Q: What is the starting design, and how does it sit on its target?

A: It is a 90-residue helical minibinder against DsrE, a bacterial sulfur reduction protein. Every structure and binding effect here comes from computation rather than measurement.

Target sequence: MASCRNPRGSRWGLRPGTVAPGGGEAFKPFFVEAAVAERYLLIITHAKDDEDRANAALAFAAALAADGHEVAIFFLFEGANLARRGVAETIAGRNYAPVRDLLPLLRDAKVELMVCGACAKTYAIGAAELIEGCKIVQIPTVTALMAGRQTLTF

Starting binder: NKEKEKLKRFIKLIRRLIKFARRALEKLSEAIRKGGDKEEINKYYTRFVQYLLMAMRAAKRFRGSEENKEVLEELEEEMKELYERLKEII

Predicted complex (target, then binder):
């Protein structure tokens, strides 16, 4: 076993050094002590109006879920369209894993997905048009969840 | 019981992340071979890193678990293989 610290005892991280083919620094895995699982609520307010923000929000959700955190998502305002089947799959920011790849990850992690009922009505989004697992809720349901959660708005 | 179900979900999650990382690595290799521009190369490199890191962190959460120990070891070996292949490309 060449790495005495393998499989997961190795100290990995990004380090300055050999330039990657695209002119960036070479990637090295970085390990941080596992954090205590936390509970998060992500409020997502963008879709096609700002694809980078919409994509980044879901990338954050996927990464938090992969770290073992409990993640809930509330789609609000324009973000209601991110909860619509057919639209969500077309969203791709410049520097993130595309939304079409992130959705199955969120599903695998059983991330709670919620969309504002008023916003769904405004955009004529029926329950059958929602991405898998997404529920139509009202704001008081969401505010009841905010206790004991770190809330991030995108 | 609930931990067993959580582990099953995370195994599925890890497998999907590995699949996405492998696809991104193939795209990165192709982009480099074709002499793709810096933006294209950085795109697939970034996707690969994101998928692989998420997979590694997810797998780390269950280290030492007796449940599905062999499956987790296989998945970690796949991740190691992907990292070694990245080093060969860059």
């Amino acid at each position: 076993m060449a790495s005495c610290r393998n499989p997961r005892g190795s100290r990995w991280g990004l380090r300055p050094g050999t330039v990657a083919p695209g002119g960036g620094e070479a990637f090295k895995p970085f390990f941080v002590e596992a954090a205590v699982a936390e509970r998060y609520l992500l409020i997502i307010t963008h879709a096609k109006d700002d694809e980078d923000r919409a994509n980044a929000a879901l990338a954050f959700a996927a990464a938090l879920a992969a770290d073992g955190h409990e993640v809930a998502i509330f789609f609000l305002f324009e973000g209601a369209n991110l909860a619509r089947r057919g639209v969500a799959e077309t969203i791709a920011g410049r520097n993130y894993a595309p939304v079409r790849d992130l959705l199955p990850l969120l599903r695998d992690a059983k991330v709670e997905l919620m969309v504002c009922g008023a916003c769904a009505k405004t955009y004529a989004i029926g329950a059958a048009e929602l991405i898998e697992g997404c529920k139509i809720v009202q704001i008081p349901t969401v505010t009841a969840l905010m206790a004991g959660r770190q809330t991030l708005t995108f | 019981n609930k931990e067993k179900e959580k582990l099953k979900r995370f195994i599925k999650l890890i497998r999907r992340l590995i699949k996405f990382a492998r696809r991104a690595l193939e795209k990165l290799s192709e982009a480099i071979r074709k002499g793709g521009d810096k933006e294209e190369i950085n795109k697939y490199y970034t996707r690969f890193v994101q998928y692989l890191l998420m997979a590694m962190r997810a797998a780390k959460r269950f280290r030492g678990s007796e449940e599905n120990k062999e499956v987790l070891e296989e998945l970690e070996e796949e991740m190691k293989e992907l990292y070694e292949r990245l080093k060969e490309i860059i």

The binder's first helix lies along the target's Asp101, Leu105 and Asp108. Its second covers the target's Ala62, Ala63 and Ala66 and reaches Asp67 and the loops around Phe27 and Ala97. Each round mutates the current lead, initially this design.

Q: What do tyrosine in place of Arg9 and methionine in place of Phe10 do to the interaction?

A: They are predicted to tighten it greatly. Arg9 sits beside the target's Lys110, positive against positive, whereas tyrosine rests against both Lys110 and Ala109. Met10 keeps the target's Ala66 but gives up Gly68. Relief of repulsion may help, though the two effects can't be separated. Both mutations are carried forward.

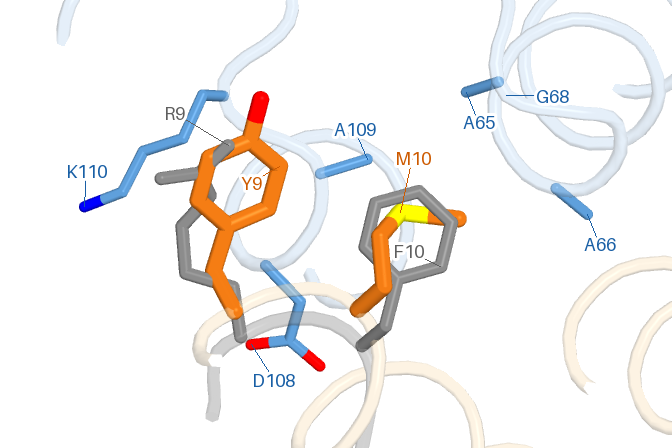
Tyrosine in place of Arg9 and methionine in place of Phe10 near target Ala66, Ala109 and Lys110, with old side chains gray, new ones orange and target residues blue. These views use one predicted model apiece and draw its polar contacts as dashes; a bond that most other predictions lack is treated as absent in the text.

Q: What's the binding verdict on alanine in place of Val49 and lysine in place of Met54?

A: Unfavorable: much weaker predicted binding, with no reliable placement of the binder. In the current lead, Val49 has no steady contact, while Met54 covers the target's Ala62, Ala63 and Ala66. Burying a charge among those methyl groups is the likelier problem.

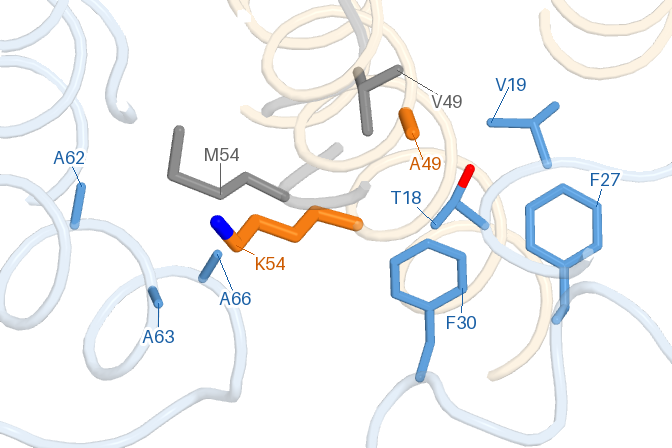
Lysine in place of Met54 and alanine in place of Val49, with target Phe27, Ala62, Ala63 and Ala66.

Q: Is binding preserved, improved or reduced with alanine in place of Arg16 and tryptophan in place of Arg23?

A: Sharply reduced, by prediction. Both first-helix arginines form salt bridges to the target, Arg16 with Asp108 and Arg23 with Asp101, and Arg16 also lies across Pro104 and Leu105. Alanine hardly reaches the surface and tryptophan finds no lasting partner, so this acidic stretch probably favors positive charges.

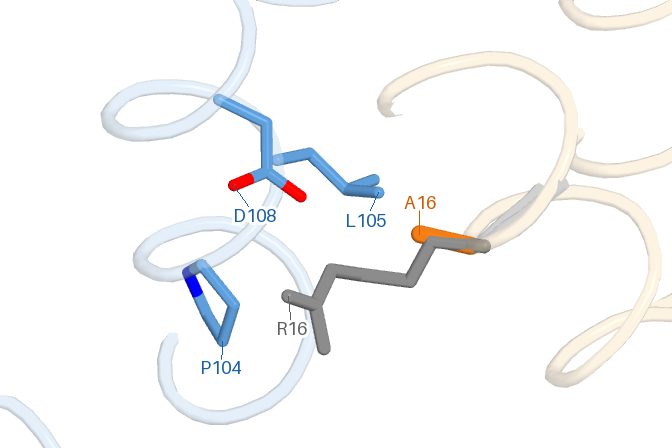
Alanine in place of Arg16, with target Pro104, Leu105 and Asp108.

Q: Do isoleucine in place of Phe20 and tyrosine in place of Arg61 make the association less stable?

A: Yes, much less stable in the model. Phe20 spans the target's Asp101, Pro104 and Leu105, but the smaller isoleucine keeps only Asp101. Position 61, on the second helix, makes glancing contacts either way, so lost ring coverage is the more plausible cause.

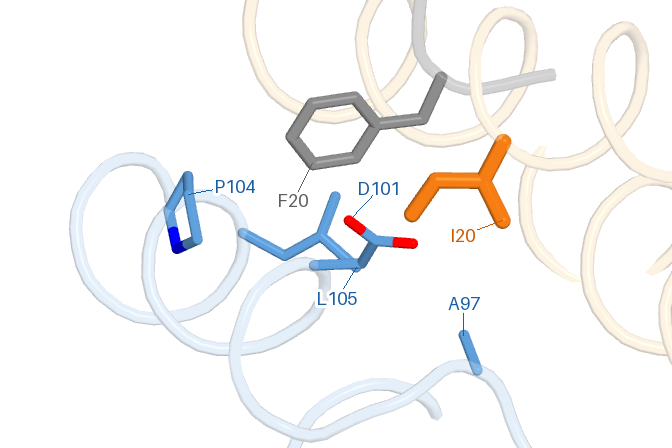
Isoleucine in place of Phe20, with target Asp101, Pro104 and Leu105.

Q: Would a variant with asparagine in place of Phe20, glutamate in place of Tyr45 and valine in place of Ile90 bind less well than the current lead?

A: Yes, less well is the expectation. Small, polar Asn20 only grazes the target's Asp101 and Leu105. Glu45 trades a faint touch on the target's Trp12 for a salt bridge with Arg11, apparently too little compensation. Position 90 has no steady contact either way.

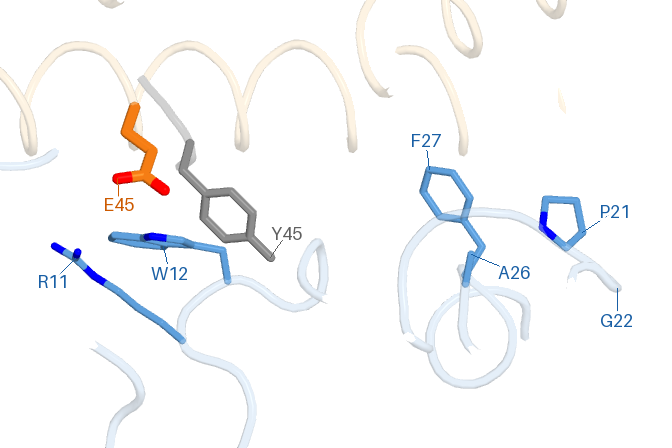
Glutamate in place of Tyr45, with target Arg11 and Trp12.

Q: Would tyrosine in place of Leu13 and lysine in place of Arg16 let the binder outcompete the current lead?

A: No, it is predicted to lose badly. Tyr13 keeps leucine's contacts with the target's Ala66, Leu105 and Asp108, adds Ala109, and hydrogen-bonds to the Ala62 backbone. Lys16 keeps arginine's partners, salt bridge included. The binder's Met10 does leave Ala66, but the contacts don't explain so large a drop.

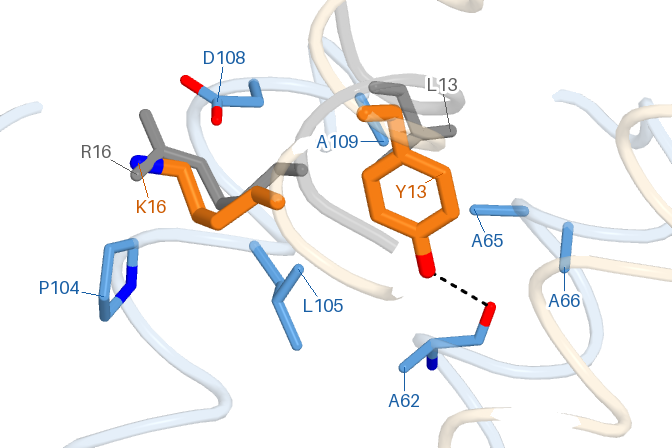
Tyrosine in place of Leu13 and lysine in place of Arg16, with target Ala62, Ala66, Leu105 and Asp108.

Q: How do alanine in place of Leu13 and lysine in place of Arg47 affect the interaction?

A: They loosen it considerably in the prediction. Ala13 loses the target's Ala66 and only brushes Leu105 and Asp108, probably leaving a gap between the target's helices. Lys47, on the second helix, still meets the target's Pro98, making it the less likely cause.

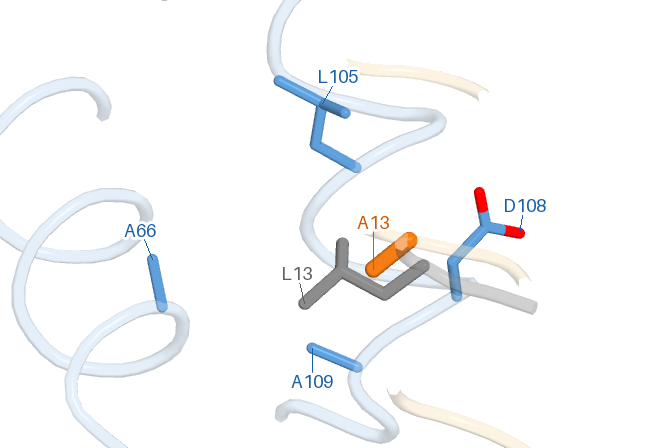
Alanine in place of Leu13, with target Ala66, Leu105 and Asp108.

Q: What's the verdict on lysine in place of Met10 and phenylalanine in place of Met54?

A: Unfavorable, with far weaker computed binding. Both positions lose the target's Ala66: Lys10 merely skims Gly68, while Phe54 retains Ala62 and Ala63. The binder settles differently, and its Tyr9 leaves the target's Ala109. A charge and a rigid ring may each suit this alanine surface poorly.

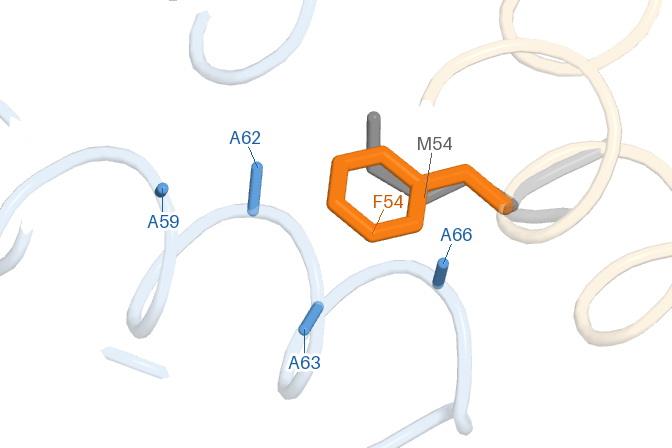
Phenylalanine in place of Met54 near target Ala62, Ala63 and Ala66, with the old binder laid onto the new pose.

Q: Is binding preserved, improved or reduced with histidine in place of Tyr51 and methionine in place of Arg57?

A: Reduced, according to the model. Tyr51 lies against the target's Ala97 and hydrogen-bonds to Asp101, both of which the shorter histidine scarcely reaches. Met57 still touches the target's Asp67 but cannot form arginine's salt bridge. New backbone hydrogen bonds elsewhere seem not to repay these losses.

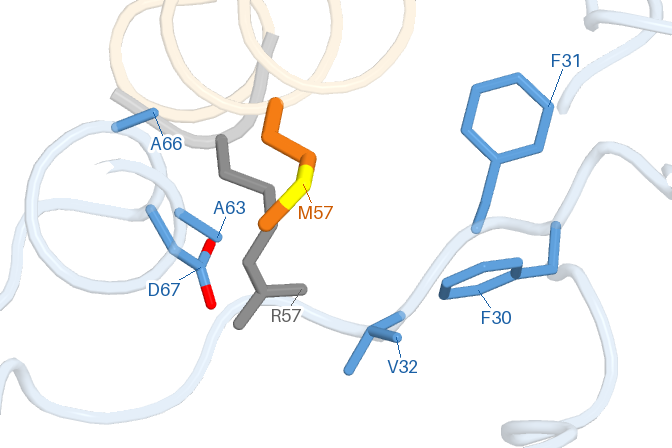
Methionine in place of Arg57, with target Val32, Ala66 and Asp67.

Q: Do phenylalanine in place of Met10, alanine in place of Phe20 and glutamate in place of Ile41 destabilize the association?

A: Yes, predicted stability falls steeply. Ala20 loses the ring's whole footprint on the target's Asp101, Pro104 and Leu105, and the restored Phe10 only grazes Ala66 and its neighbors. Ile41 had no steady partner, and glutamate finds the target's Arg11, but that salt bridge again seems insufficient.

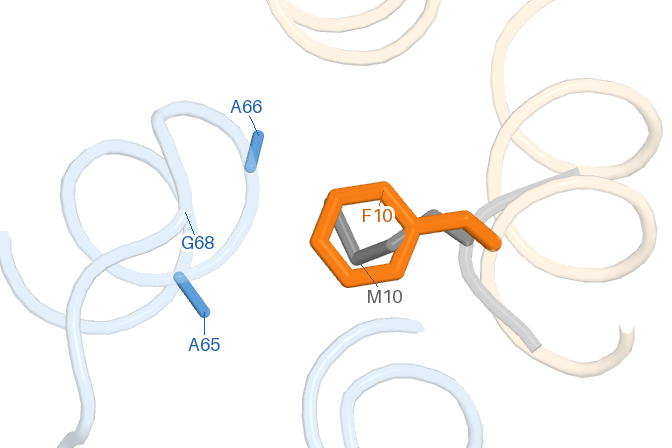
Phenylalanine in place of Met10, with target Ala65, Ala66 and Gly68.

Q: Would a variant with leucine in place of Tyr9 and arginine in place of Leu13 bind less well?

A: Yes, far less well by prediction, and no dependable bound arrangement emerges. Leucine removes the ring lying against the target's Ala109 and Lys110. Arginine puts a charge where Leu13 meets the target's nonpolar Ala66 and Leu105, which is plausibly the more disruptive mutation.

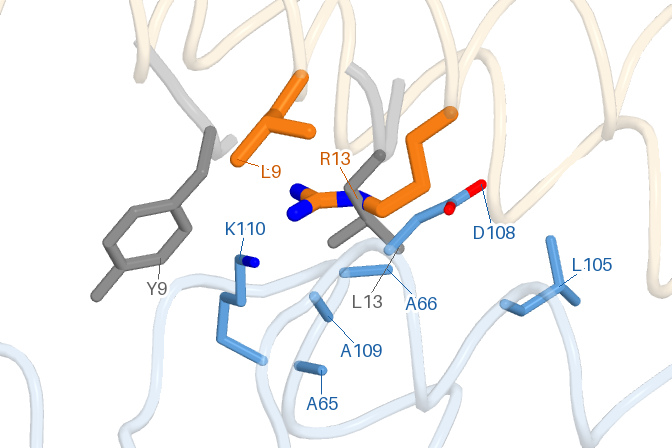
Arginine in place of Leu13 and leucine in place of Tyr9, with target Ala66, Leu105, Ala109 and Lys110.

Q: Would a variant with phenylalanine in place of Leu13, glutamate in place of Tyr45 and glutamate in place of Lys60 outcompete the current lead?

A: Yes, the model suggests it would. Phe13 keeps the target's Ala66, Leu105 and Asp108 and adds Ala109. Position 45 stays marginal, position 60 moves from the target's Phe31 to Val32, and the binder's Arg61 gains a hydrogen bond to the target's Ala35 backbone. The ring may fill the space without the burden of tyrosine's hydroxyl, but no mutation is isolated. All three are carried forward.

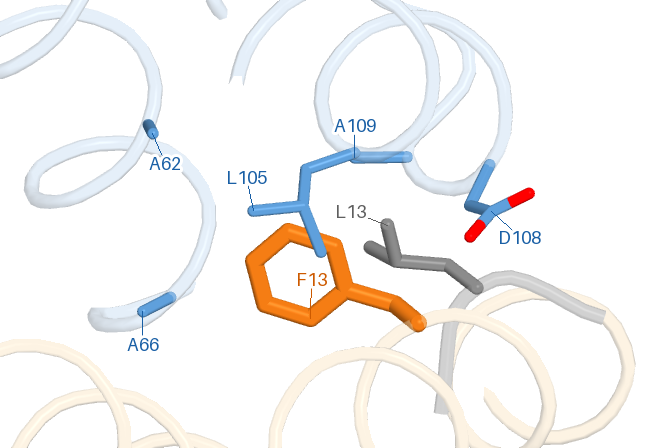
Phenylalanine in place of Leu13, with target Ala66, Leu105, Asp108 and Ala109.

Q: What do tryptophan in place of Arg16, tryptophan in place of Met56 and tyrosine in place of Arg61 do to the interaction?

A: They are expected to loosen it greatly. Trp16 reduces the salt bridge with the target's Asp108 to a hydrogen bond. Trp56 keeps the target's Phe27 but exchanges Pro29 and Val32 for Lys28. Tyr61 touches the target's Ala37, Asp67 and Gly68 but loses the Ala35 hydrogen bond. Added bulk seems a poor substitute for those polar links.

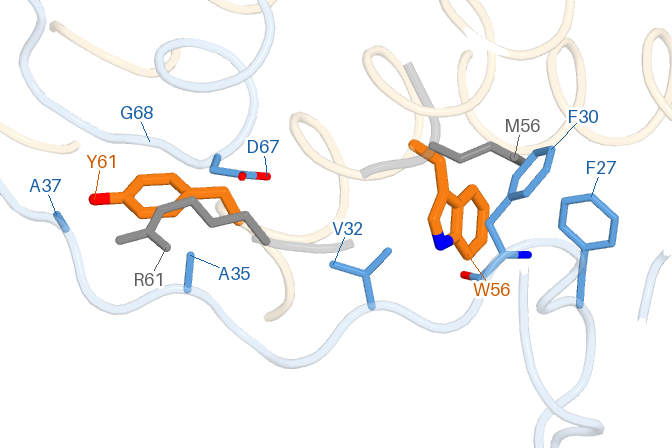
Tyrosine in place of Arg61 and tryptophan in place of Met56, with target Phe27, Val32, Ala35 and Asp67.

Q: What's the binding verdict on glutamate in place of Gln50 and leucine in place of Arg61?

A: Unfavorable: weaker predicted binding. Gln50, on the second helix, hydrogen-bonds to the target's backbone at Asn95 and Ala97, and Arg61 does so at Ala35. Glu50 only brushes Ala97, and Leu61 simply rests against Asp67 and Gly68. Neither new side chain can donate a hydrogen bond, which may explain the loss.

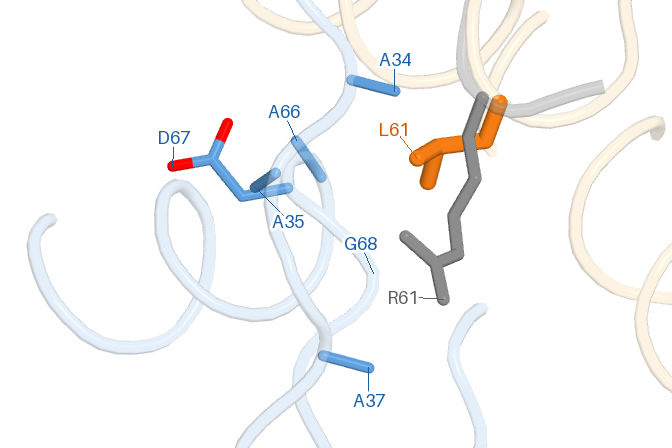
Leucine in place of Arg61, with target Ala35, Asp67 and Gly68.

Q: Is binding preserved, improved or reduced with leucine in place of Val49, phenylalanine in place of Tyr51 and tyrosine in place of Arg57?

A: Reduced, in the prediction. Position 49 touches the target's Trp12 either way. Phe51 keeps the target's Ala97 and adds Leu105, but lacks the hydroxyl that bonds to Asp101. Tyr57 gives up the salt bridge with the target's Asp67 and meets Val32. Both aspartates again lose a partner, probably at a cost.

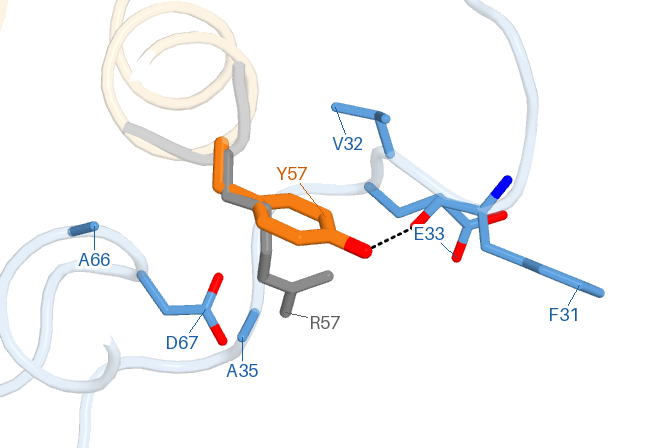
Tyrosine in place of Arg57, with target Val32 and Asp67.

Q: Do tyrosine in place of Arg47 and glutamate in place of Leu53 make the association less stable?

A: No, it is predicted to become more stable. Arg47 touches the target's Pro98 but sits near the like-charged Arg100. Tyrosine removes that repulsion and spreads over Tyr96, Ala97 and Pro98. Leu53 only skims the target's Phe30 and glutamate makes no steady contact, so Tyr47 is the likelier contributor, though not tested alone. Both are carried forward.

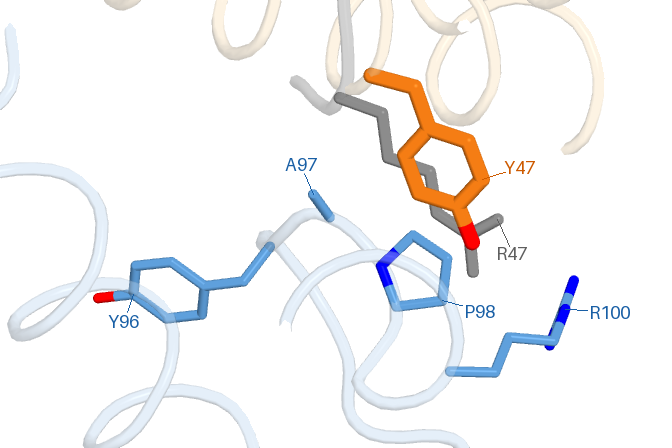
Tyrosine in place of Arg47, with target Tyr96, Ala97, Pro98 and Arg100.

Q: Would a variant with lysine in place of Glu45 and leucine in place of Met54 bind less well?

A: No, about as well in the model. Position 45 has no steady contact with either charge. Leu54 keeps the target's Ala62 and Ala63 and loses Ala66, so an aliphatic replacement seems tolerable, and losing Ala66 alone is unlikely to explain the Phe54 result. The current lead stands.

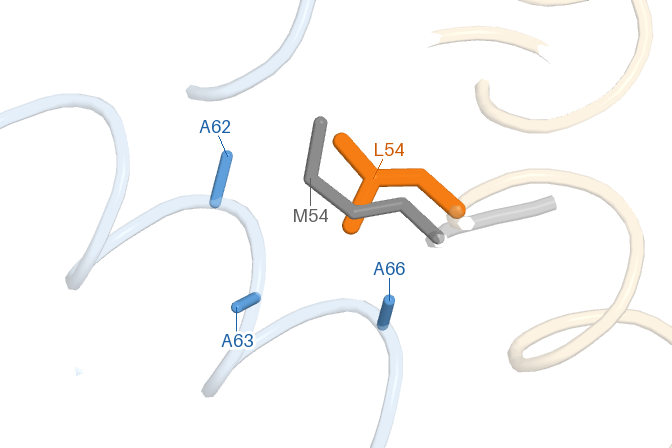
Leucine in place of Met54, with target Ala62, Ala63 and Ala66.

Q: Would a variant with lysine in place of Tyr51, leucine in place of Met54 and isoleucine in place of Arg57 outcompete the current lead?

A: No, it is expected to lose by a wide margin. Lys51 forms a salt bridge with the target's Asp101 but abandons Ala97. Ile57 touches the target's Phe31, Ala66 and Asp67 without arginine's salt bridge. Leu54 makes the same contacts it did when tolerated, which points toward the other two mutations.

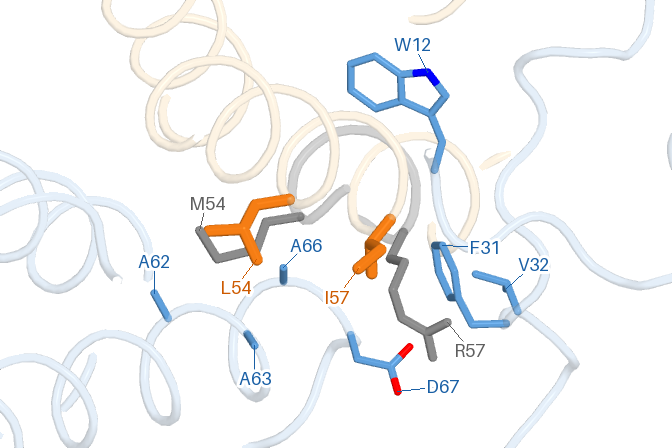
Isoleucine in place of Arg57 and leucine in place of Met54, with target Ala62, Ala63, Ala66 and Asp67.

Q: Which design comes out best overall?

A: The one carrying Tyr9, Met10, Phe13, Glu45, Tyr47, Glu53 and Glu60. It is predicted to bind far better than the start, with a confidently modelled interface.

Final binder: NKEKEKLKYMIKFIRRLIKFARRALEKLSEAIRKGGDKEEINKYETYFVQYLEMAMRAAERFRGSEENKEVLEELEEEMKELYERLKEII

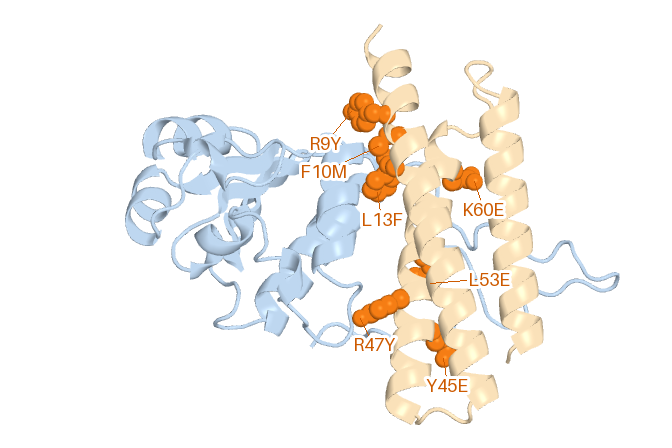
The whole final complex, with the target pale blue, the binder pale orange and side chains that differ from the start as orange spheres.

Q: What does this target want from a binder?

A: The predictions favor a nonpolar center: binder Phe13 and Phe20 over the target's Leu105, and methionine or leucine at 54 over its alanine patch. Around that, they favor binder Arg16, Arg23 and Arg57 paired with the target's Asp108, Asp101 and Asp67, Tyr51 bonded to Asp101, and hydrogen-bond donors at 50 and 61 for the target's loop backbones. Near the target's Lys110 and Arg100, they prefer tyrosine to arginine at binder positions 9 and 47.

They disfavor positive charges at binder positions 10, 13 and 54, smaller side chains at 13 and 20, and trading polar links for bulk, while position 45 seems to matter little. Because the mutations come in groups, each single-position preference remains an inference.